Variants of a minibinder against a DUF262 domain-containing protein

The target is a DUF262 domain-containing protein from Cytophagales.

Target sequence: MLRFYLLADEAPNPQPTALERLPPAGELTEDSFAQLQHQRLVEGRLDYHTGFRWSSSAVQAKLQLLLQQFPQVRPATDPGATAEQQLLLILLNASAQHTGVFALAG

Starting binder: SNSGEPLTPGEKRKLLLQLSRIAKIILRARGVDAPNEEHLDQAVDFLREFFPEVRAKVSREELKEAVREFFEALARQ

Modelled complex:
């Protein structure tokens, strides 16, 4: 699972051990990550295994793109959730706190 | 199970601004730049459905008014 954590734009990248104690804002499977890259909602240059972050402005831009492509999508956490539903949950949680995110595979 | 403390005026203003920015993203994604009352109702209903804690902290009327004022301010730029 690729786990996303809320991270203020000014905060430094957290150490992986600090993240083990925090609930993620949401998660993507490896298959969902690859699908979202194909759909151009996740940058193709990003790697599932190396970790990355999105700024708060990037989160808001991606939320707009996601809702333009899937106007009726609703967020979901269940095992049957689609890639777009998984991403929507992450982006809405970060947007509600006006933060970016840090992503790390666990 | 415990009721949270009421928001301070500053915390409520920050929350309403954050929600208004999300409402703008939602409506702009649906092709709406100058929302009418029906558009405002749709955005407010989405926010309240997705963020259950919003219903406990701000009224529907407060949220709709904040979003309306946000868009009116954008229109005056």
């Amino acid at each position: 699972m690729l786990r996303f954590y809320l991270l203020a734009d000014e905060a430094p990248n957290p150490q992986p051990t600090a993240l083990e104690r925090l609930p993620p804002a949401g998660e993507l499977t490896e298959d969902s990550f690859a699908q979202l890259q194909h759909q151009r909602l996740v940058e193709g240059r990003l790697d599932y295994h190396t970790g990355f972050r999105w700024s708060s402005s990037a989160v808001q831009a991606k939320l707009q793109l996601l809702l333009q492509q899937f106007p009726q999508v609703r967020p979901a956490t269940d095992p049957g959730a689609t890639a777009e539903q998984q991403l929507l949950l992450i982006l809405l949680n970060a947007s509600a706190q006006h933060t970016g995110v840090f992503a790390l595979a666990g | 199970s415990n009721s949270g403390e009421p928001l301070t005026p500053g915390e409520k203003r920050k929350l309403l601004l954050q929600l208004s920015r999300i409402a703008k993203i939602i409506l702009r994604a649906r092709g709406v730049d100058a929302p009418n009352e029906e558009h405002l109702d749709q955005a407010v209903d989405f926010l309240r459905e997705f963020f259950p804690e919003v219903r406990a902290k701000v009224s529907r009327e407060e949220l709709k008014e904040a979003v309306r004022e946000f868009f009116e301010a954008l229109a005056r730029q």

All structures and binding outcomes here are computed predictions, not measurements.

Q: Binder R28, on helix 1, only grazes target Q64. What does the swap R28M do?

A: The mutant performs about like the starting design in silico. M28 makes no lasting target contact, suggesting that this position contributes little. The start remains the working design.

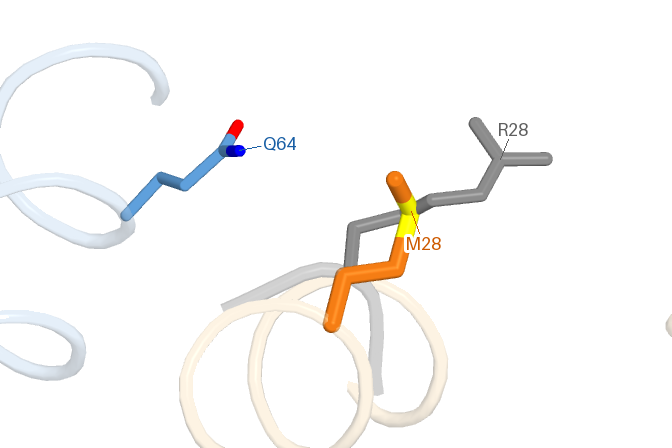
R28M near target Q64, with the old side chain in gray, the new one in orange and the target in blue. Here and below, any dashes link polar atoms that lie close in one sampled model; the text counts only contacts that most of the models share.

Q: Binder Q18, on helix 1, brushes target A96, Q97 and H98. How does Q18N fare?

A: It far outperforms the start in silico and becomes the working design. N18 rests against target A96 and hydrogen-bonds to its backbone. Shortening the side chain by one carbon probably puts the amide at a better distance for that bond.

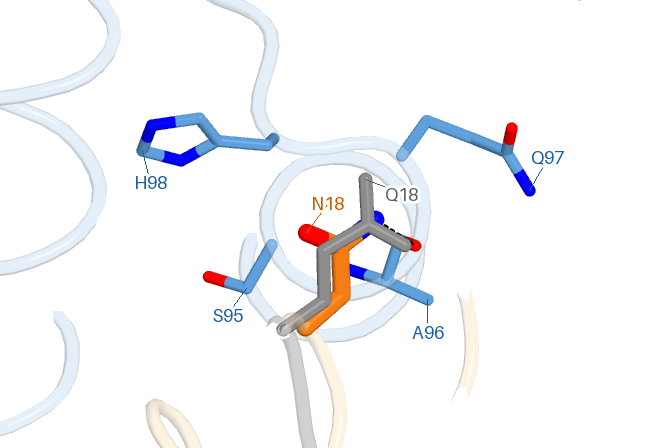
Q18N with target S95, A96, Q97 and H98.

Q: Binder I25, on helix 1, lies against Q60, L63 and Q64 of a target helix. What happens with I25L?

A: The mutant underperforms in silico, so isoleucine stays. L25 keeps target L63 and Q64 but loses Q60, and binder R21 leaves target H98. Binder I22 gains target L92, and binder R30 hydrogen-bonds to the backbone of target P71. Moving the side chain's branch point seems to shift how the helix sits.

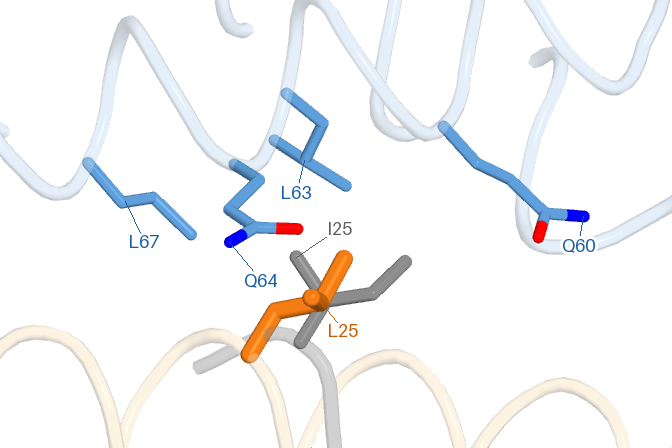
I25L with target Q60, L63, Q64 and L67.

Q: Binder F46, on helix 2, contacts target L92. What comes of adding a hydroxyl with F46Y?

A: Predicted performance is about level, and the swap is not kept. Y46 only skims target L67, V73 and L88, so the exact placement of the ring may matter little.

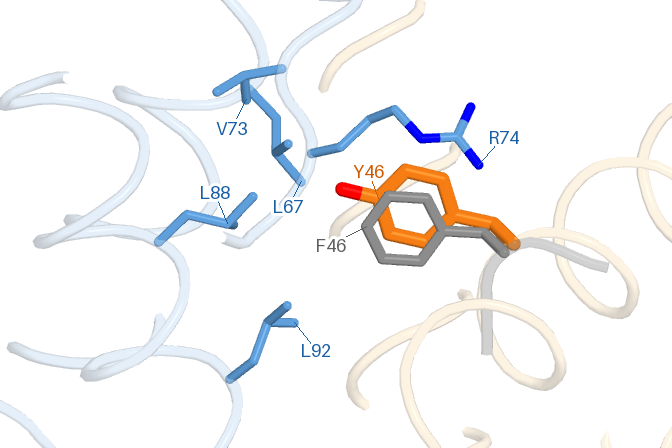
F46Y with target L67, V73, R74, L88 and L92.

Q: Binder E49, on helix 2, forms a salt bridge with R74 in a target loop. How does E49I compare?

A: It underperforms badly in silico and is dropped. No reliable bound arrangement is predicted, plausibly because isoleucine has no negative charge to pair with the arginine.

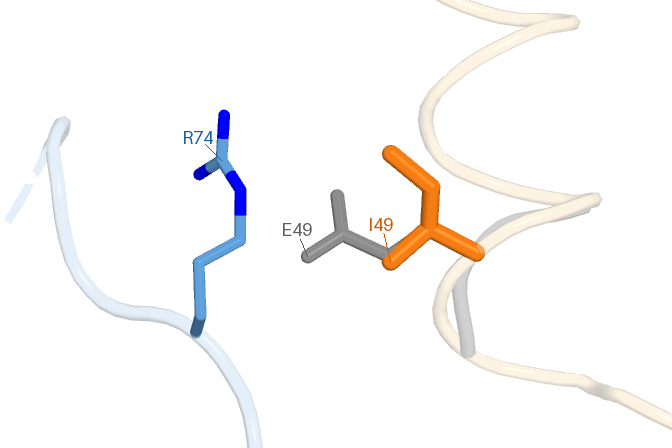
E49I laid onto the working design's pose, with target R74.

Q: Binder R21, on helix 1, leans on target H98, a loop residue. What does R21Y bring?

A: In silico it falls far below the working design, which stands. Y21 finds no stable partner, binder I25 loses target Q60, and binder F50 loses target L92. A rigid ring may be unable to follow the flexible arginine's path to the histidine.

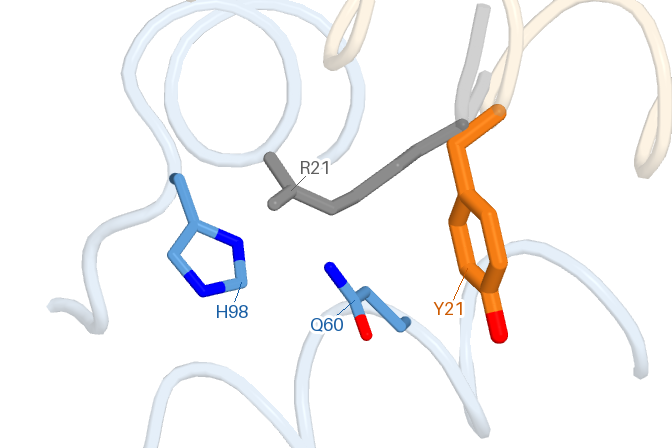
R21Y with target Q60 and H98.

Q: Binder K24, on helix 1, has no consistent contact with the target. Does K24R change anything?

A: The mutant outperforms the working design in silico, and R24 is carried forward alongside N18. The arginine makes no lasting target contact either, so the contacts leave this gain unexplained.

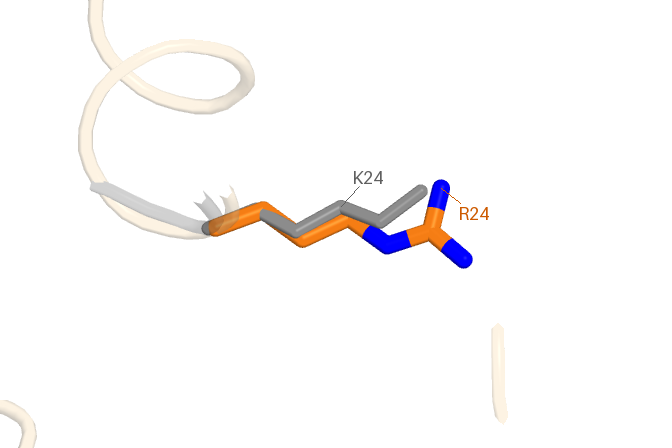
K24R, with no target residue close enough to draw.

Q: Binder F46 now rests against target R74. What is the effect of F46K?

A: The mutant underperforms by a wide margin in silico and is set aside. Its position on the target is uncertain. Since tyrosine is tolerated here, the likely trouble is losing the aromatic ring, placing a positive charge near target R74, or both.

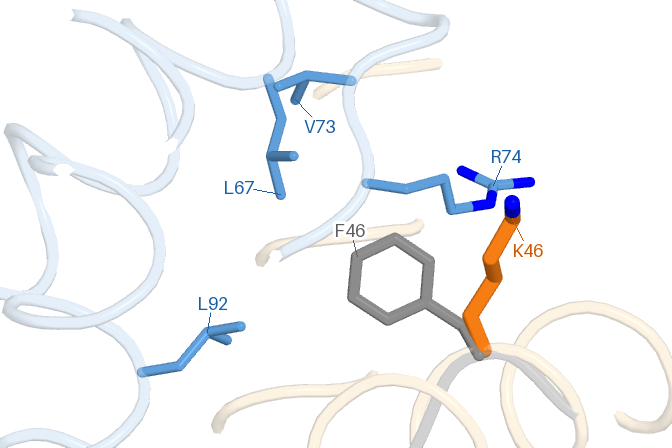
F46K laid onto the working design's pose, with target L67, V73, R74 and L92.

Q: Binder E49 still pairs with target R74. How does E49L do?

A: It greatly underperforms in silico, and glutamate stays. As with isoleucine, no dependable complex emerges. Both hydrophobic shapes fare poorly, which points to the missing salt bridge as the cause.

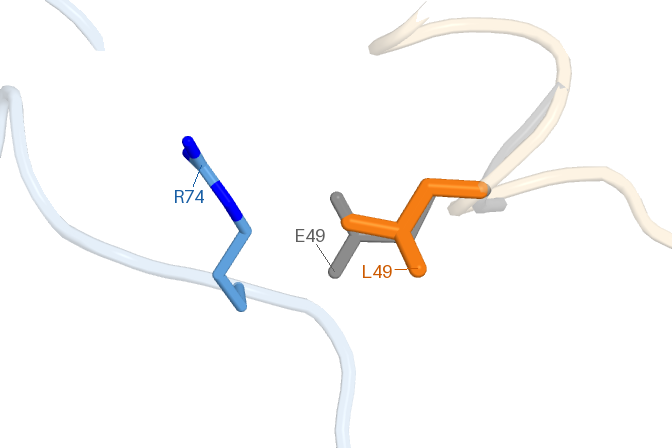
E49L laid onto the working design's pose, with target R74.

Q: Binder N18 sits against target A96 and hydrogen-bonds to its backbone. What follows from N18Y?

A: Predicted performance drops steeply, and the swap is discarded. The mutant cannot be placed on the target with confidence. Tyrosine is probably too bulky for a spot where even glutamine seems too long.

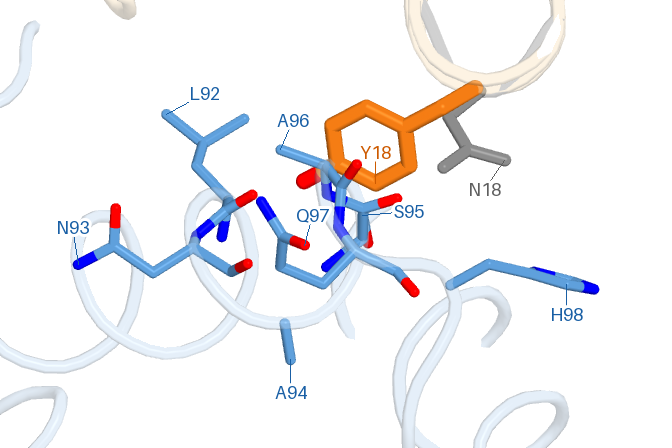
N18Y laid onto the working design's pose, with target residues L92 through H98.

Q: What about N18S, at that same contact with target A96?

A: This mutant underperforms in silico, though less severely, so asparagine is retained. S18 still touches target A96 and bonds to its backbone, so the contacts alone do not explain the decline. The smaller serine may offer poorer bond geometry or less surface.

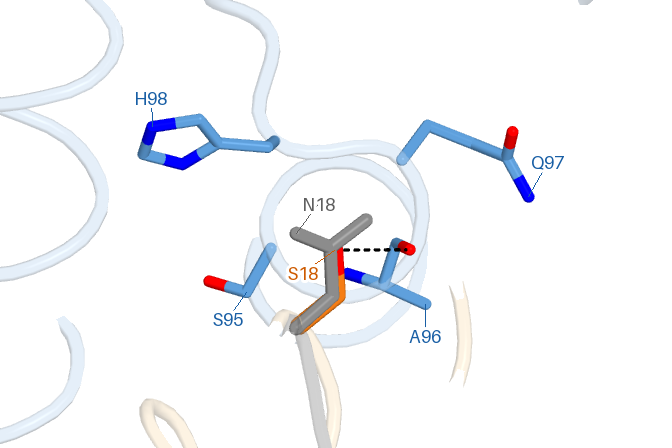
N18S with target S95, A96, Q97 and H98.

Q: Binder R21 reaches target H98. What happens when R21S shortens it?

A: The working design outperforms the mutant in silico and is kept. Like tyrosine, serine has no settled target contact here, which suggests that arginine's reach to the histidine is useful.

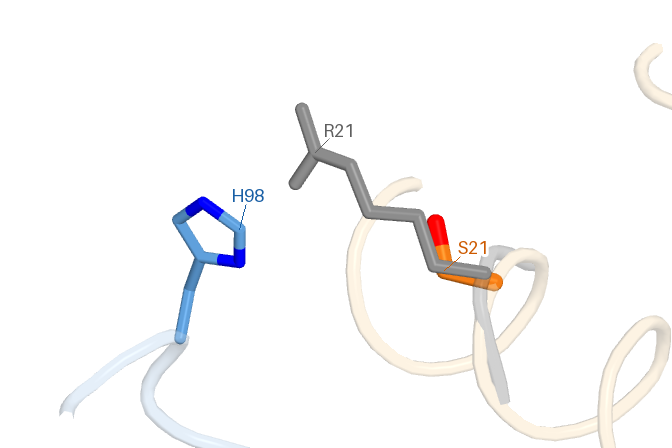
R21S with target H98.

Q: Binder I22, on helix 1, fits against S95 and A96 of a target helix. How does I22L fare?

A: It underperforms heavily in silico and is not adopted. L22 meets target L92 instead, while binder A29 moves from target Q68 to Q64. Leucine has the same size but branches differently, and that appears to displace helix 1.

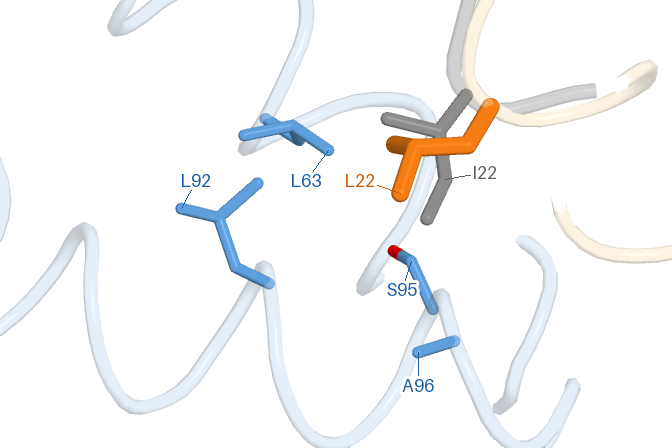
I22L with target L63, L92, S95 and A96.

Q: Binder R48, on helix 2, has no regular partner on the target. What does R48F do?

A: In silico it outperforms the working design and replaces it. F48 has no regular target partner either. Binder E49 now lies against target R74 as well as forming the salt bridge, while binder I22 loses target A96. The benefit may be indirect, through a better seating of the neighbouring glutamate.

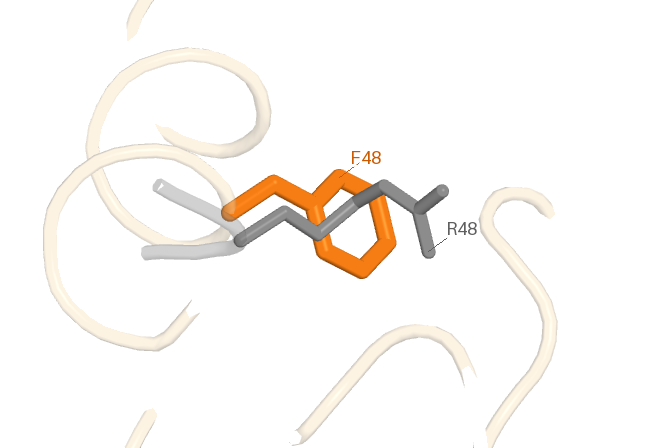
R48F, with no target residue near enough to show.

Q: Binder F51, in a loop, covers target L92 and A96. What is the result of F51I?

A: The mutant falls far short in silico, so phenylalanine remains. I51 hardly reaches either residue. Binder I22 regains target A96, and binder F46 switches from target R74 to L92. The smaller side chain probably cannot fill the hydrophobic patch as the ring does.

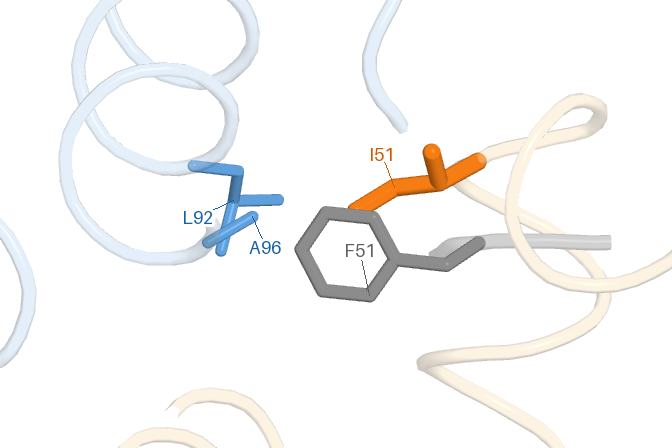
F51I with target L92 and A96.

Q: Binder L19, on helix 1, makes no sustained target contact. Does L19M make a difference?

A: It roughly matches the working design in silico and is not carried forward. M19 does settle against target A96, but the added contact apparently contributes little.

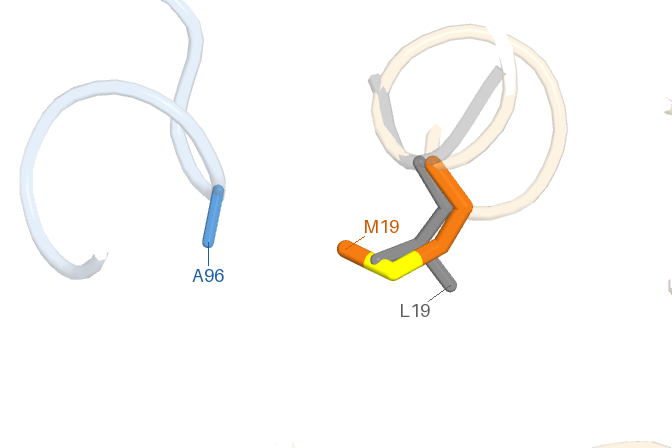
L19M with target A96.

Q: Binder I25 still meets target Q60, L63 and Q64. How does I25M compare?

A: It underperforms sharply in silico, leaving the working design unchanged. M25 keeps the same partners, binder F46 gains target L92 and binder F50 gains target L89, but binder R21 loses target H98. That loss also accompanies I25L, so isoleucine's compact, branched shape may help hold helix 1 in place.

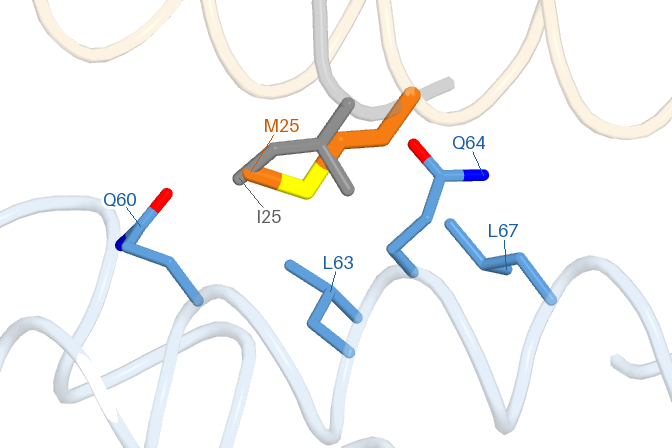
I25M with target Q60, L63, Q64 and L67.

The best design overall is Q18N+K24R+R48F. It far outperforms the start in silico, and its interface is predicted with confidence.

Final binder: SNSGEPLTPGEKRKLLLNLSRIARIILRARGVDAPNEEHLDQAVDFLFEFFPEVRAKVSREELKEAVREFFEALARQ

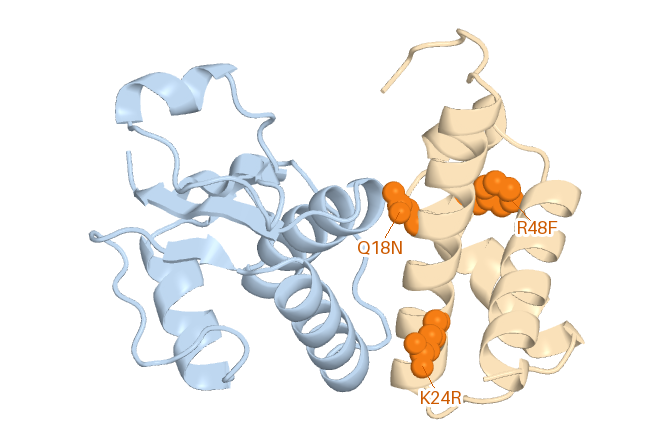
The whole final complex, with the target pale blue, the binder pale orange and the side chains of Q18N+K24R+R48F as orange spheres.

On binder helix 1, the predictions favor a short hydrogen-bonding side chain at position 18, with asparagine the best tried, facing the backbone of target A96. They favor arginine at 21 against target H98, isoleucine at 22 against target S95, and isoleucine at 25 against target Q60, L63 and Q64. Further along the binder, they favor an aromatic ring at 46 and glutamate at 49 beside target R74, and phenylalanine at 51 over target L92 and A96. Binder A29 (on target L67 and Q68) and F50 (on target P75 and L92) complete the interface, but no mutant tests them. Binder R24 and F48 improve the predictions without lasting target contacts of their own.

The predictions disfavor a bulky residue at binder position 18, tyrosine or serine at 21, lysine at 46, a hydrophobic replacement for the charge at 49 and isoleucine in place of the ring at 51. At 22 and 25 they disfavor even conservative swaps, suggesting that this target needs the right shape there as well as hydrophobic character.